Asp105 is the middle of three consecutive acids, Asp104 to Asp106, that give one end of this site on the target an intense negative charge. Leading up to them is a strand of very different character, where Phe96, Ala98, Phe100 and Phe102 alternate with Asn97, Lys99, Leu101 and Thr103. A second strand, from Thr145 to Leu150, also belongs to the site, and Tyr110 lies in a loop beyond the acids. A binder therefore meets greasy aromatic surface, exposed strand backbone and concentrated charge close together.

The target is a DUF2345 domain-containing protein from Escherichia coli, and the sequence used may be one domain of it: LFANKGAISVQAQNDLMELLAQKSIEITSTEDEIKITAKKKITLNGGGSYIPLDACGIEAGTPGEYNVKAGYYGRKPKAKLTPELMAFPVIESGEFNAKFLFTDDDGLPYANTKYIACFSDGTQKEGITDENGYTENFNTDSKQTIDVRLLNQNIDMILGGVHE

The binder is a 92-residue miniprotein, which starts as: MSRRERYIRIEMILSSSKSPEKRVIIERLDERTLFVEVPNAGESAEVKLRRVGDALYARVRLGDTDIQLLIRGDRLYVAVDGWQIPFPLFQQ

Structure prediction before any mutation:
Amino acid sequence: LFANKGAISVQAQNDLMELLAQKSIEITSTEDEIKITAKKKITLNGGGSYIPLDACGIEAGTPGEYNVKAGYYGRKPKAKLTPELMAFPVIESGEFNAKFLFTDDDGLPYANTKYIACFSDGTQKEGITDENGYTENFNTDSKQTIDVRLLNQNIDMILGGVHE
Amino acid sequence: MSRRERYIRIEMILSSSKSPEKRVIIERLDERTLFVEVPNAGESAEVKLRRVGDALYARVRLGDTDIQLLIRGDRLYVAVDGWQIPFPLFQQ
């Protein structure tokens, strides 16, 4: 996977994302930063040494030596950074899709007609059929009951027992 | 425009991440008869519904598509391969 132009975005929007390798995992930014953010906790473990970061603090622990080599070592007052966590966009990612076309028996569409779709989980969606008589595409996480009712006085006048 | 009037024609376009798009077309021909077509299978049938209690009912298989049809009052209820979809039969 690569992009010559433009960004790559990989998202698990409602569940975990797992990176697993028997061998190395390499992460490199050749010209800019790598930014790692978690709402609750980040933990680094390596060979028995560890660094957790959370609301309670930062701890560096090791069965070996802890060496610090720096041009300057100092102590600053406590501080808090509130990270900007991205709200994931609502993506219609259900496994199942249903779309309906309504016409009369001569093929004339029920265009621009208001409808209500009632789902078996108790939710409802309102919409308007397009110029060709189609509803929107309904995404669901299971095959379920979708009760679509056409509304609007125009429909009632056109459909109510009178052939067009 | 004919003879009977104000029956609605319905086309269902159903898909999932694991199955191709399937179209099912239902048109009412008269009080007890529906025309049902599954274009993906190249099959169609005129289905005469039988009285079952306060409803009219039939079950038909077109290709590998199993379709149950029930009319009660002014509603048509369609079950297709696990979908259950009620439709208005006609509007006033």

No laboratory measurement enters this account; the structures and the effects on binding are all computed. The starting design has no reliably modelled complex, so what its residues touch on the target is unknown.

### Trial 1: E11D + Q84I

Glu11 lies in the binder's first strand and Gln84 in its ninth. Their target contacts are unknown. E11D keeps the acid but shortens it, while Q84I swaps a polar side chain for a greasy one.

Predicted affinity falls, and the starting design remains the best design so far. The variant has no dependable pose either, so neither mutation can be singled out.

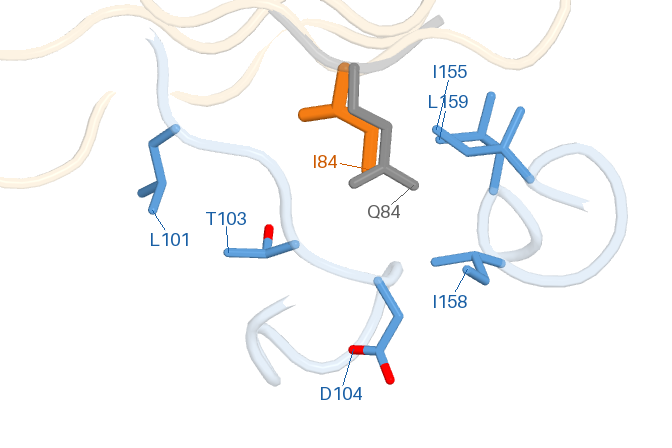
Close-up of Q84I, with the old side chain gray, the new one orange and target residues, including Leu101, Thr103 and Asp104, blue; the old binder is laid onto the new pose. Dashes in these pictures mark polar contacts in a single prediction; the text goes by what most predictions agree on, which may be fewer bonds.

### Trial 2: Y7F + S17A + R75W

Tyr7 and Ser17 sit in binder loops and Arg75 in strand 8, again with no known partners. Y7F and S17A each remove a hydroxyl; R75W replaces a positive charge with a large aromatic ring.

The triple variant is inferior by the score and is set aside. With no trustworthy contacts before or after, the cause stays open.

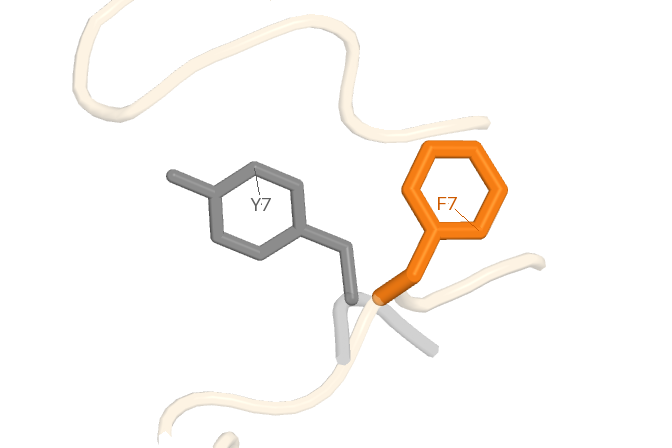
Close-up of Y7F, with the old binder laid onto the new pose and no target residue close enough to be drawn.

### Trial 3: E5T + R6S + R75L

Glu5 and Arg6 are neighbors in a loop near the binder's start, and Arg75 is changed again, this time to leucine. All three mutations remove charge, from residues whose contacts cannot yet be read.

This variant is predicted to bind worse than the starting design, which stays in place. Two arginines and a glutamate disappear together and the complex is still unresolved, so the loss cannot be assigned.

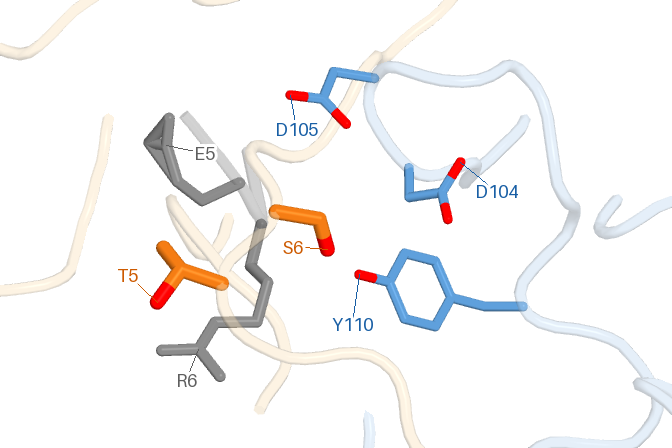
Close-up of E5T and R6S near the target's Asp104, Asp105 and Tyr110, with the old binder laid onto the new pose.

### Trial 4: S2G + S17D + Q84M

Ser2 and Ser17 are loop residues, and Gln84 in strand 9 now becomes methionine, which is flexible and largely nonpolar. None has an established contact.

Predicted binding is essentially unchanged, so the starting design is kept. The model still offers no firm pose to interpret.

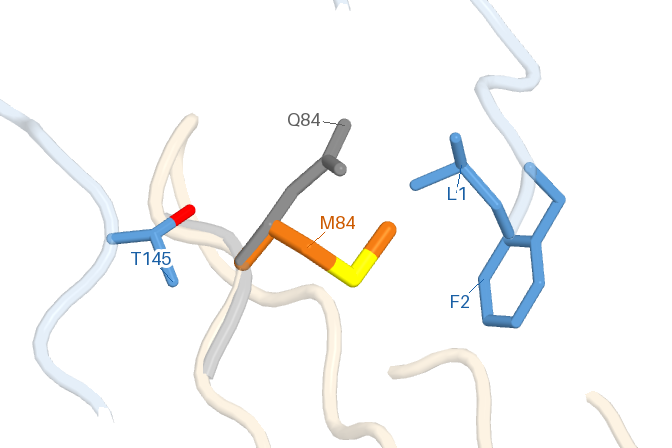
Close-up of Q84M with the target's Leu1, Phe2 and Thr145, the old binder laid onto the new pose.

### Trial 5: Q91E

Gln91 is in the loop at the binder's tail, its surroundings unknown. Glutamate has nearly the same shape but adds a negative charge.

The score barely distinguishes the two designs, and the mutation is not carried forward. No reliable contacts appear.

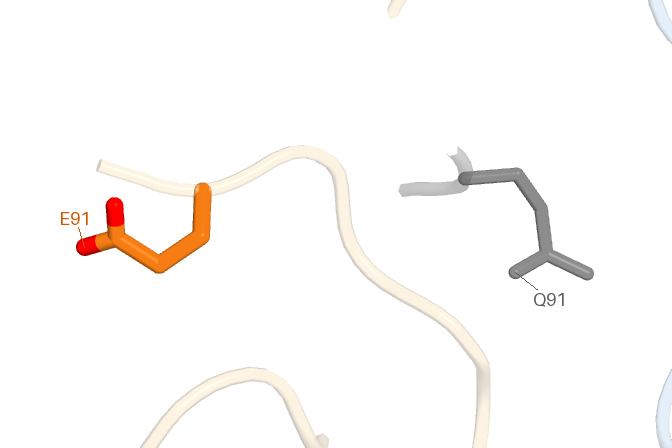
Close-up of Q91E, with the old binder laid onto the new pose and no target residue close enough to be drawn.

### Trial 6: P86E

Pro86 lies in strand 9, an awkward place for proline, which lacks the backbone N–H that strands use for pairing. Its target contacts are unknown. Glutamate restores that group and brings a charged side chain.

Predicted affinity stays about where it was, and the starting design is retained. Removing the proline is not enough, at least with glutamate in its place, to give a confident complex.

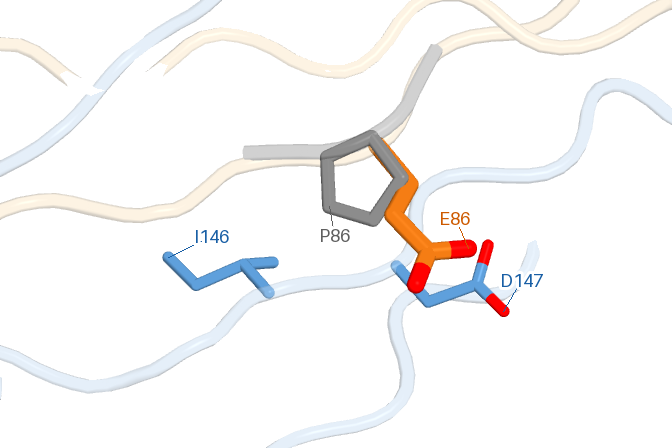
Close-up of P86E with the target's Ile146 and Asp147, the old binder laid onto the new pose.

### Trial 7: P86S + Q91E + Q92N

Position 86 changes again, now to small, polar serine. Q91E returns, joined by Q92N at the last residue. The old residues have no known contacts.

The modelled interface improves, and this variant becomes the best design so far. It also has a confident pose: Ser86 pairs through its backbone with the target's Ile146 and Val148 and hydrogen-bonds to Asp147. Glu91 hydrogen-bonds to Tyr110 and lies against it, while Asn92 makes no steady contact. Serine probably suits strand pairing beside an acid, but Q91E alone and P86E alone changed little, so the credit belongs to the combination.

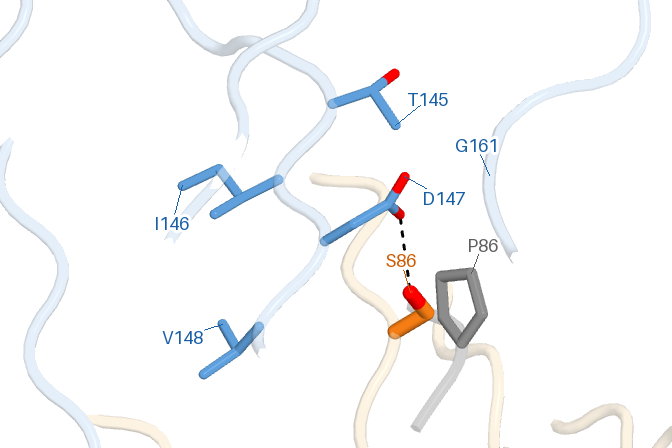
Close-up of P86S with the target's Ile146, Asp147 and Val148.

### Trial 8: L14E + E27P + I85L

The contacts can now be read. Leu14, in strand 1, packs against the target's Ala98; Glu27, in strand 2, only grazes Asp105; Ile85, in strand 9, rests on Phe100 and Ile146. The mutations put a charge at 14, a proline at 27 and a differently shaped greasy side chain at 85.

Predicted binding is far weaker, and the trial 7 design stands. The confident pose is lost. A charged Glu14 is likely to fit poorly against Ala98, though the proline placed in strand 2 could also contribute.

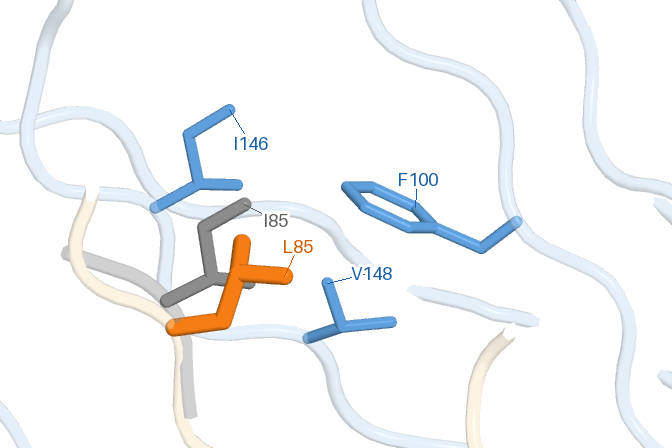
Close-up of I85L with the target's Phe100, Ile146 and Val148, the variant laid onto the earlier design's pose.

### Trial 9: I8D + L14T + N92E

Ile8, in strand 1, packs on the target's Phe102 and Tyr110, and Leu14 again covers Ala98. Asn92 has no steady partner. I8D introduces an acid, L14T a smaller polar group and N92E another negative charge.

By the score this variant is vastly inferior, so nothing is carried forward. No dependable interface remains. An acid at position 8 would trade greasy contact for charge near the target's own acids, a plausible cause that the other two mutations keep from being proven.

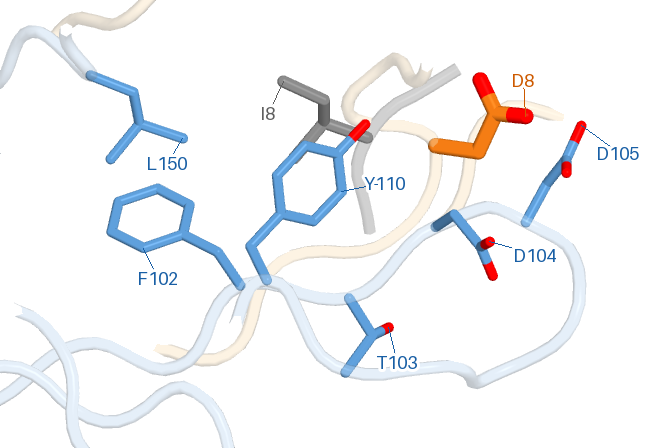
Close-up of I8D with the target's Phe102, Asp104, Asp105 and Tyr110, the variant laid onto the earlier design's pose.

### Trial 10: R6L + D81M

Arg6 forms salt bridges with the target's Asp104, Asp105 and Asp106. Asp81, in a loop, hydrogen-bonds to Lys143 through its backbone. Leucine removes the positive charge at 6, and methionine the negative one at 81.

The modelled interface deteriorates, and the best design so far is unchanged. Leu6 packs on Ile155 instead, Tyr7 now touches Asp105, and residue 81 keeps its backbone bond. Losing the positive charge opposite three acids is the likelier cause, though D81M is not tested separately.

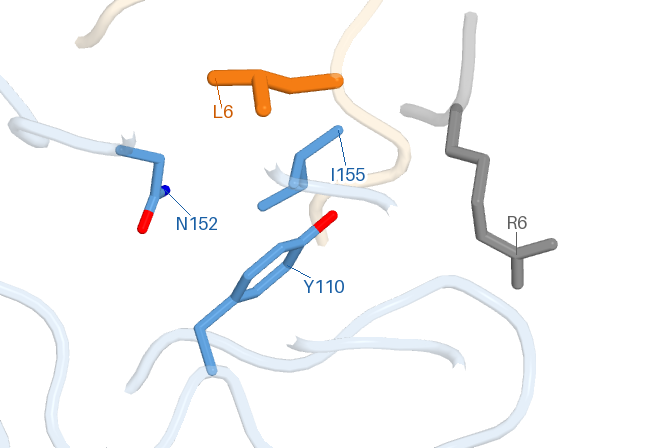
Close-up of R6L with the target's Tyr110, Asn152 and Ile155, the old binder laid onto the new pose.

### Trial 11: R75E

Arg75, in strand 8, uses its side chain to hydrogen-bond to the backbone of the target's Val148. Glutamate reverses its charge.

The variant is predicted to bind worse, and Arg75 stays. Here the mutation stands alone, so the drop is its own. The confident pose goes with it, probably because glutamate cannot replace arginine's long, positively charged hydrogen-bonding group. Neither could the tryptophan or leucine of the earlier mixed trials.

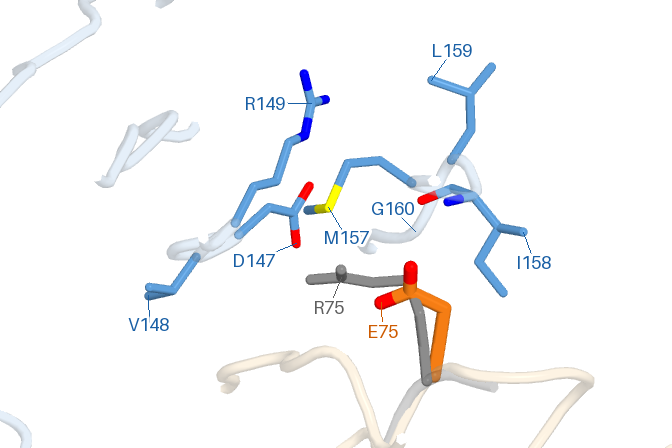
Close-up of R75E with the target's Asp147, Val148 and Arg149, the variant laid onto the earlier design's pose.

### Trial 12: M12V

Met12, in the middle of strand 1, packs on the target's Phe100. Valine is shorter and branched, but still greasy.

Predicted affinity rises, and M12V joins the best design so far. Val12 keeps the contact with Phe100, while Gln84 gains backbone pairing with Gln144. A plausible reason is that valine's branched shape suits a strand while preserving the greasy contact.

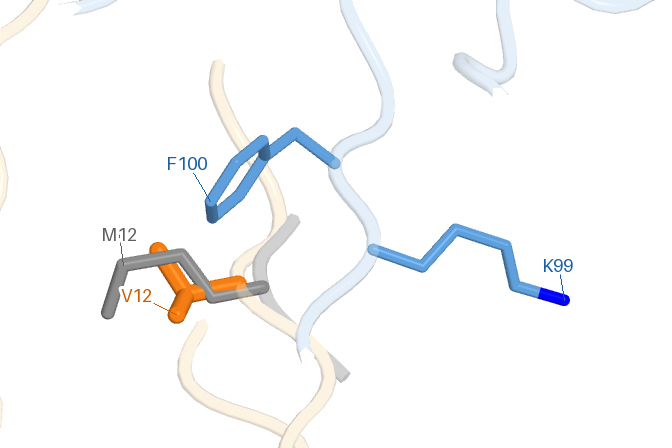
Close-up of M12V with the target's Lys99 and Phe100.

### Trial 13: R59E + I85L

Arg59, in strand 6, has no steady contact with the target. Ile85 packs on Phe100 and Ile146, and I85L is tried again, now without the changes at 14 and 27.

The pair is superior by the score and becomes the best design so far. Leu85 holds the same partners, Glu59 still touches nothing steadily, and Trp83 adds packing on Gln144. These contacts do not clearly explain the gain, nor do they divide it between the two mutations.

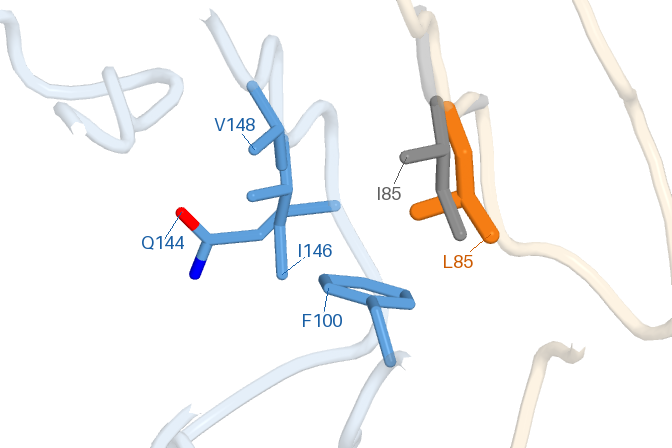
Close-up of I85L with the target's Phe100, Gln144, Ile146 and Val148.

### Trial 14: E27A + G82D + S86A

Glu27 grazes Asp105, and Gly82, in a loop, sits at the edge of Lys143 and Gln144. Ser86 pairs with Ile146 and Val148 and hydrogen-bonds to Asp147. The mutations trim 27 and 86 to alanine and add an acidic side chain at 82.

Predicted binding becomes much weaker, so the trial 13 design is kept. The confident pose vanishes. Alanine lacks the hydroxyl that serine can offer near Asp147, which may matter, but the three mutations are not separated.

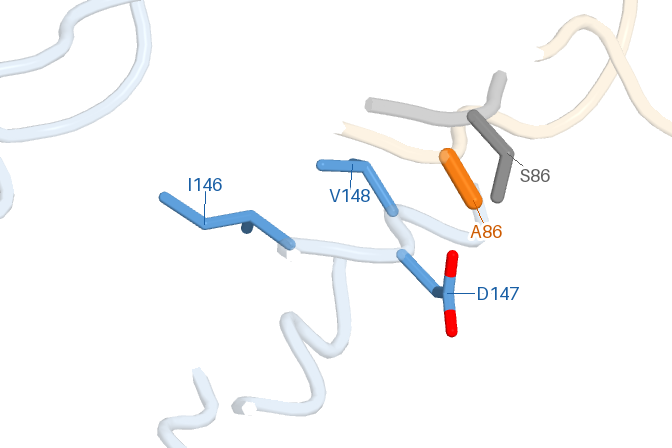
Close-up of S86A with the target's Ile146, Asp147 and Val148, the variant laid onto the earlier design's pose.

### Trial 15: I10V + Q84P

Ile10, in strand 1, packs on the target's Phe102. Gln84 pairs through its backbone with Gln144 and Ile146, and also hydrogen-bonds to and packs on Thr145. I10V is a small trim; Q84P puts proline into a pairing strand.

The modelled interface deteriorates severely, and neither mutation is kept. Val10 still meets Phe102, and Pro84 retains its packing on Thr145 and its pairing with Ile146, but the bonds to Gln144 and Thr145 are gone. Ile8 also loses Phe102, and Trp83 loses its packing on Gln144 and Ile146. New bonds from Arg75 to Asp147 and from Trp83 to the backbone of Gln144 do not make up for this. Proline's missing N–H is the likelier culprit, though I10V came with it.

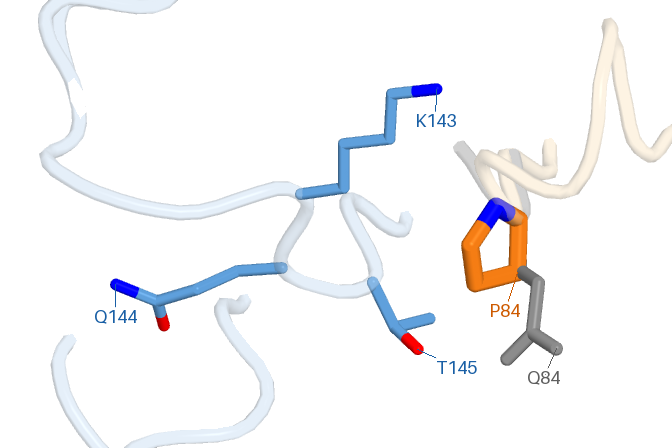
Close-up of Q84P with the target's Lys143, Gln144 and Thr145.

### The best design and what the target wants

The overall best is the trial 13 design, which combines P86S, Q91E, Q92N, M12V, R59E and I85L. It is predicted to bind far better than the start: MSRRERYIRIEVILSSSKSPEKRVIIERLDERTLFVEVPNAGESAEVKLRRVGDALYAEVRLGDTDIQLLIRGDRLYVAVDGWQLSFPLFEN

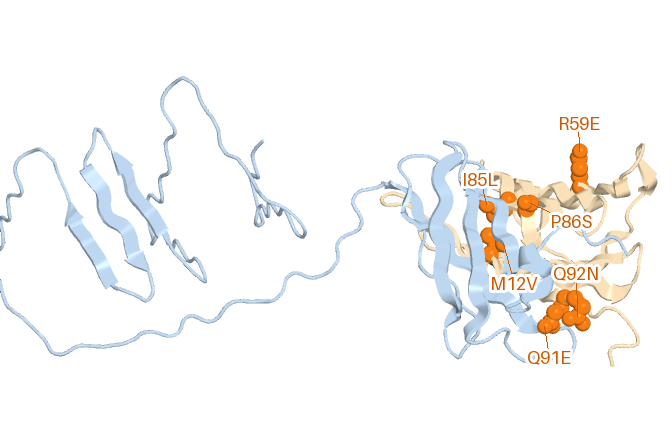
The whole final complex, with the target pale blue, the binder pale orange and the side chains that differ from the start shown as orange spheres.

The predictions favor a binder that lays two strands along the target. In strand 1, positions 8, 10, 12 and 14 call for greasy side chains over Phe102, Phe100 and Ala98. Valine is preferred to methionine at 12, while polar or charged replacements at 8 and 14 appear only in combinations that fail badly.

In strand 9, Trp83 spreads over Phe96, Ala98 and Ile146, and residues 84 to 86 need to pair with the backbone from Gln144 to Val148. Position 85 accepts isoleucine or leucine against Phe100 and Ile146. Serine looks well suited to 86 beside Asp147, and proline is best avoided at 84, although neither point is isolated.

Charge matters at the edges. Arginine at 6 answers the acids from Asp104 to Asp106, and arginine at 75 reaches the backbone of Val148; of these, only the need at 75 is tested by a mutation made alone. Glutamate at 91 can meet Tyr110, but shows no benefit by itself. Above all, the predictions advise against placing acids near the target's own acids, burying charge against its greasy strand, or interrupting the backbone pairing.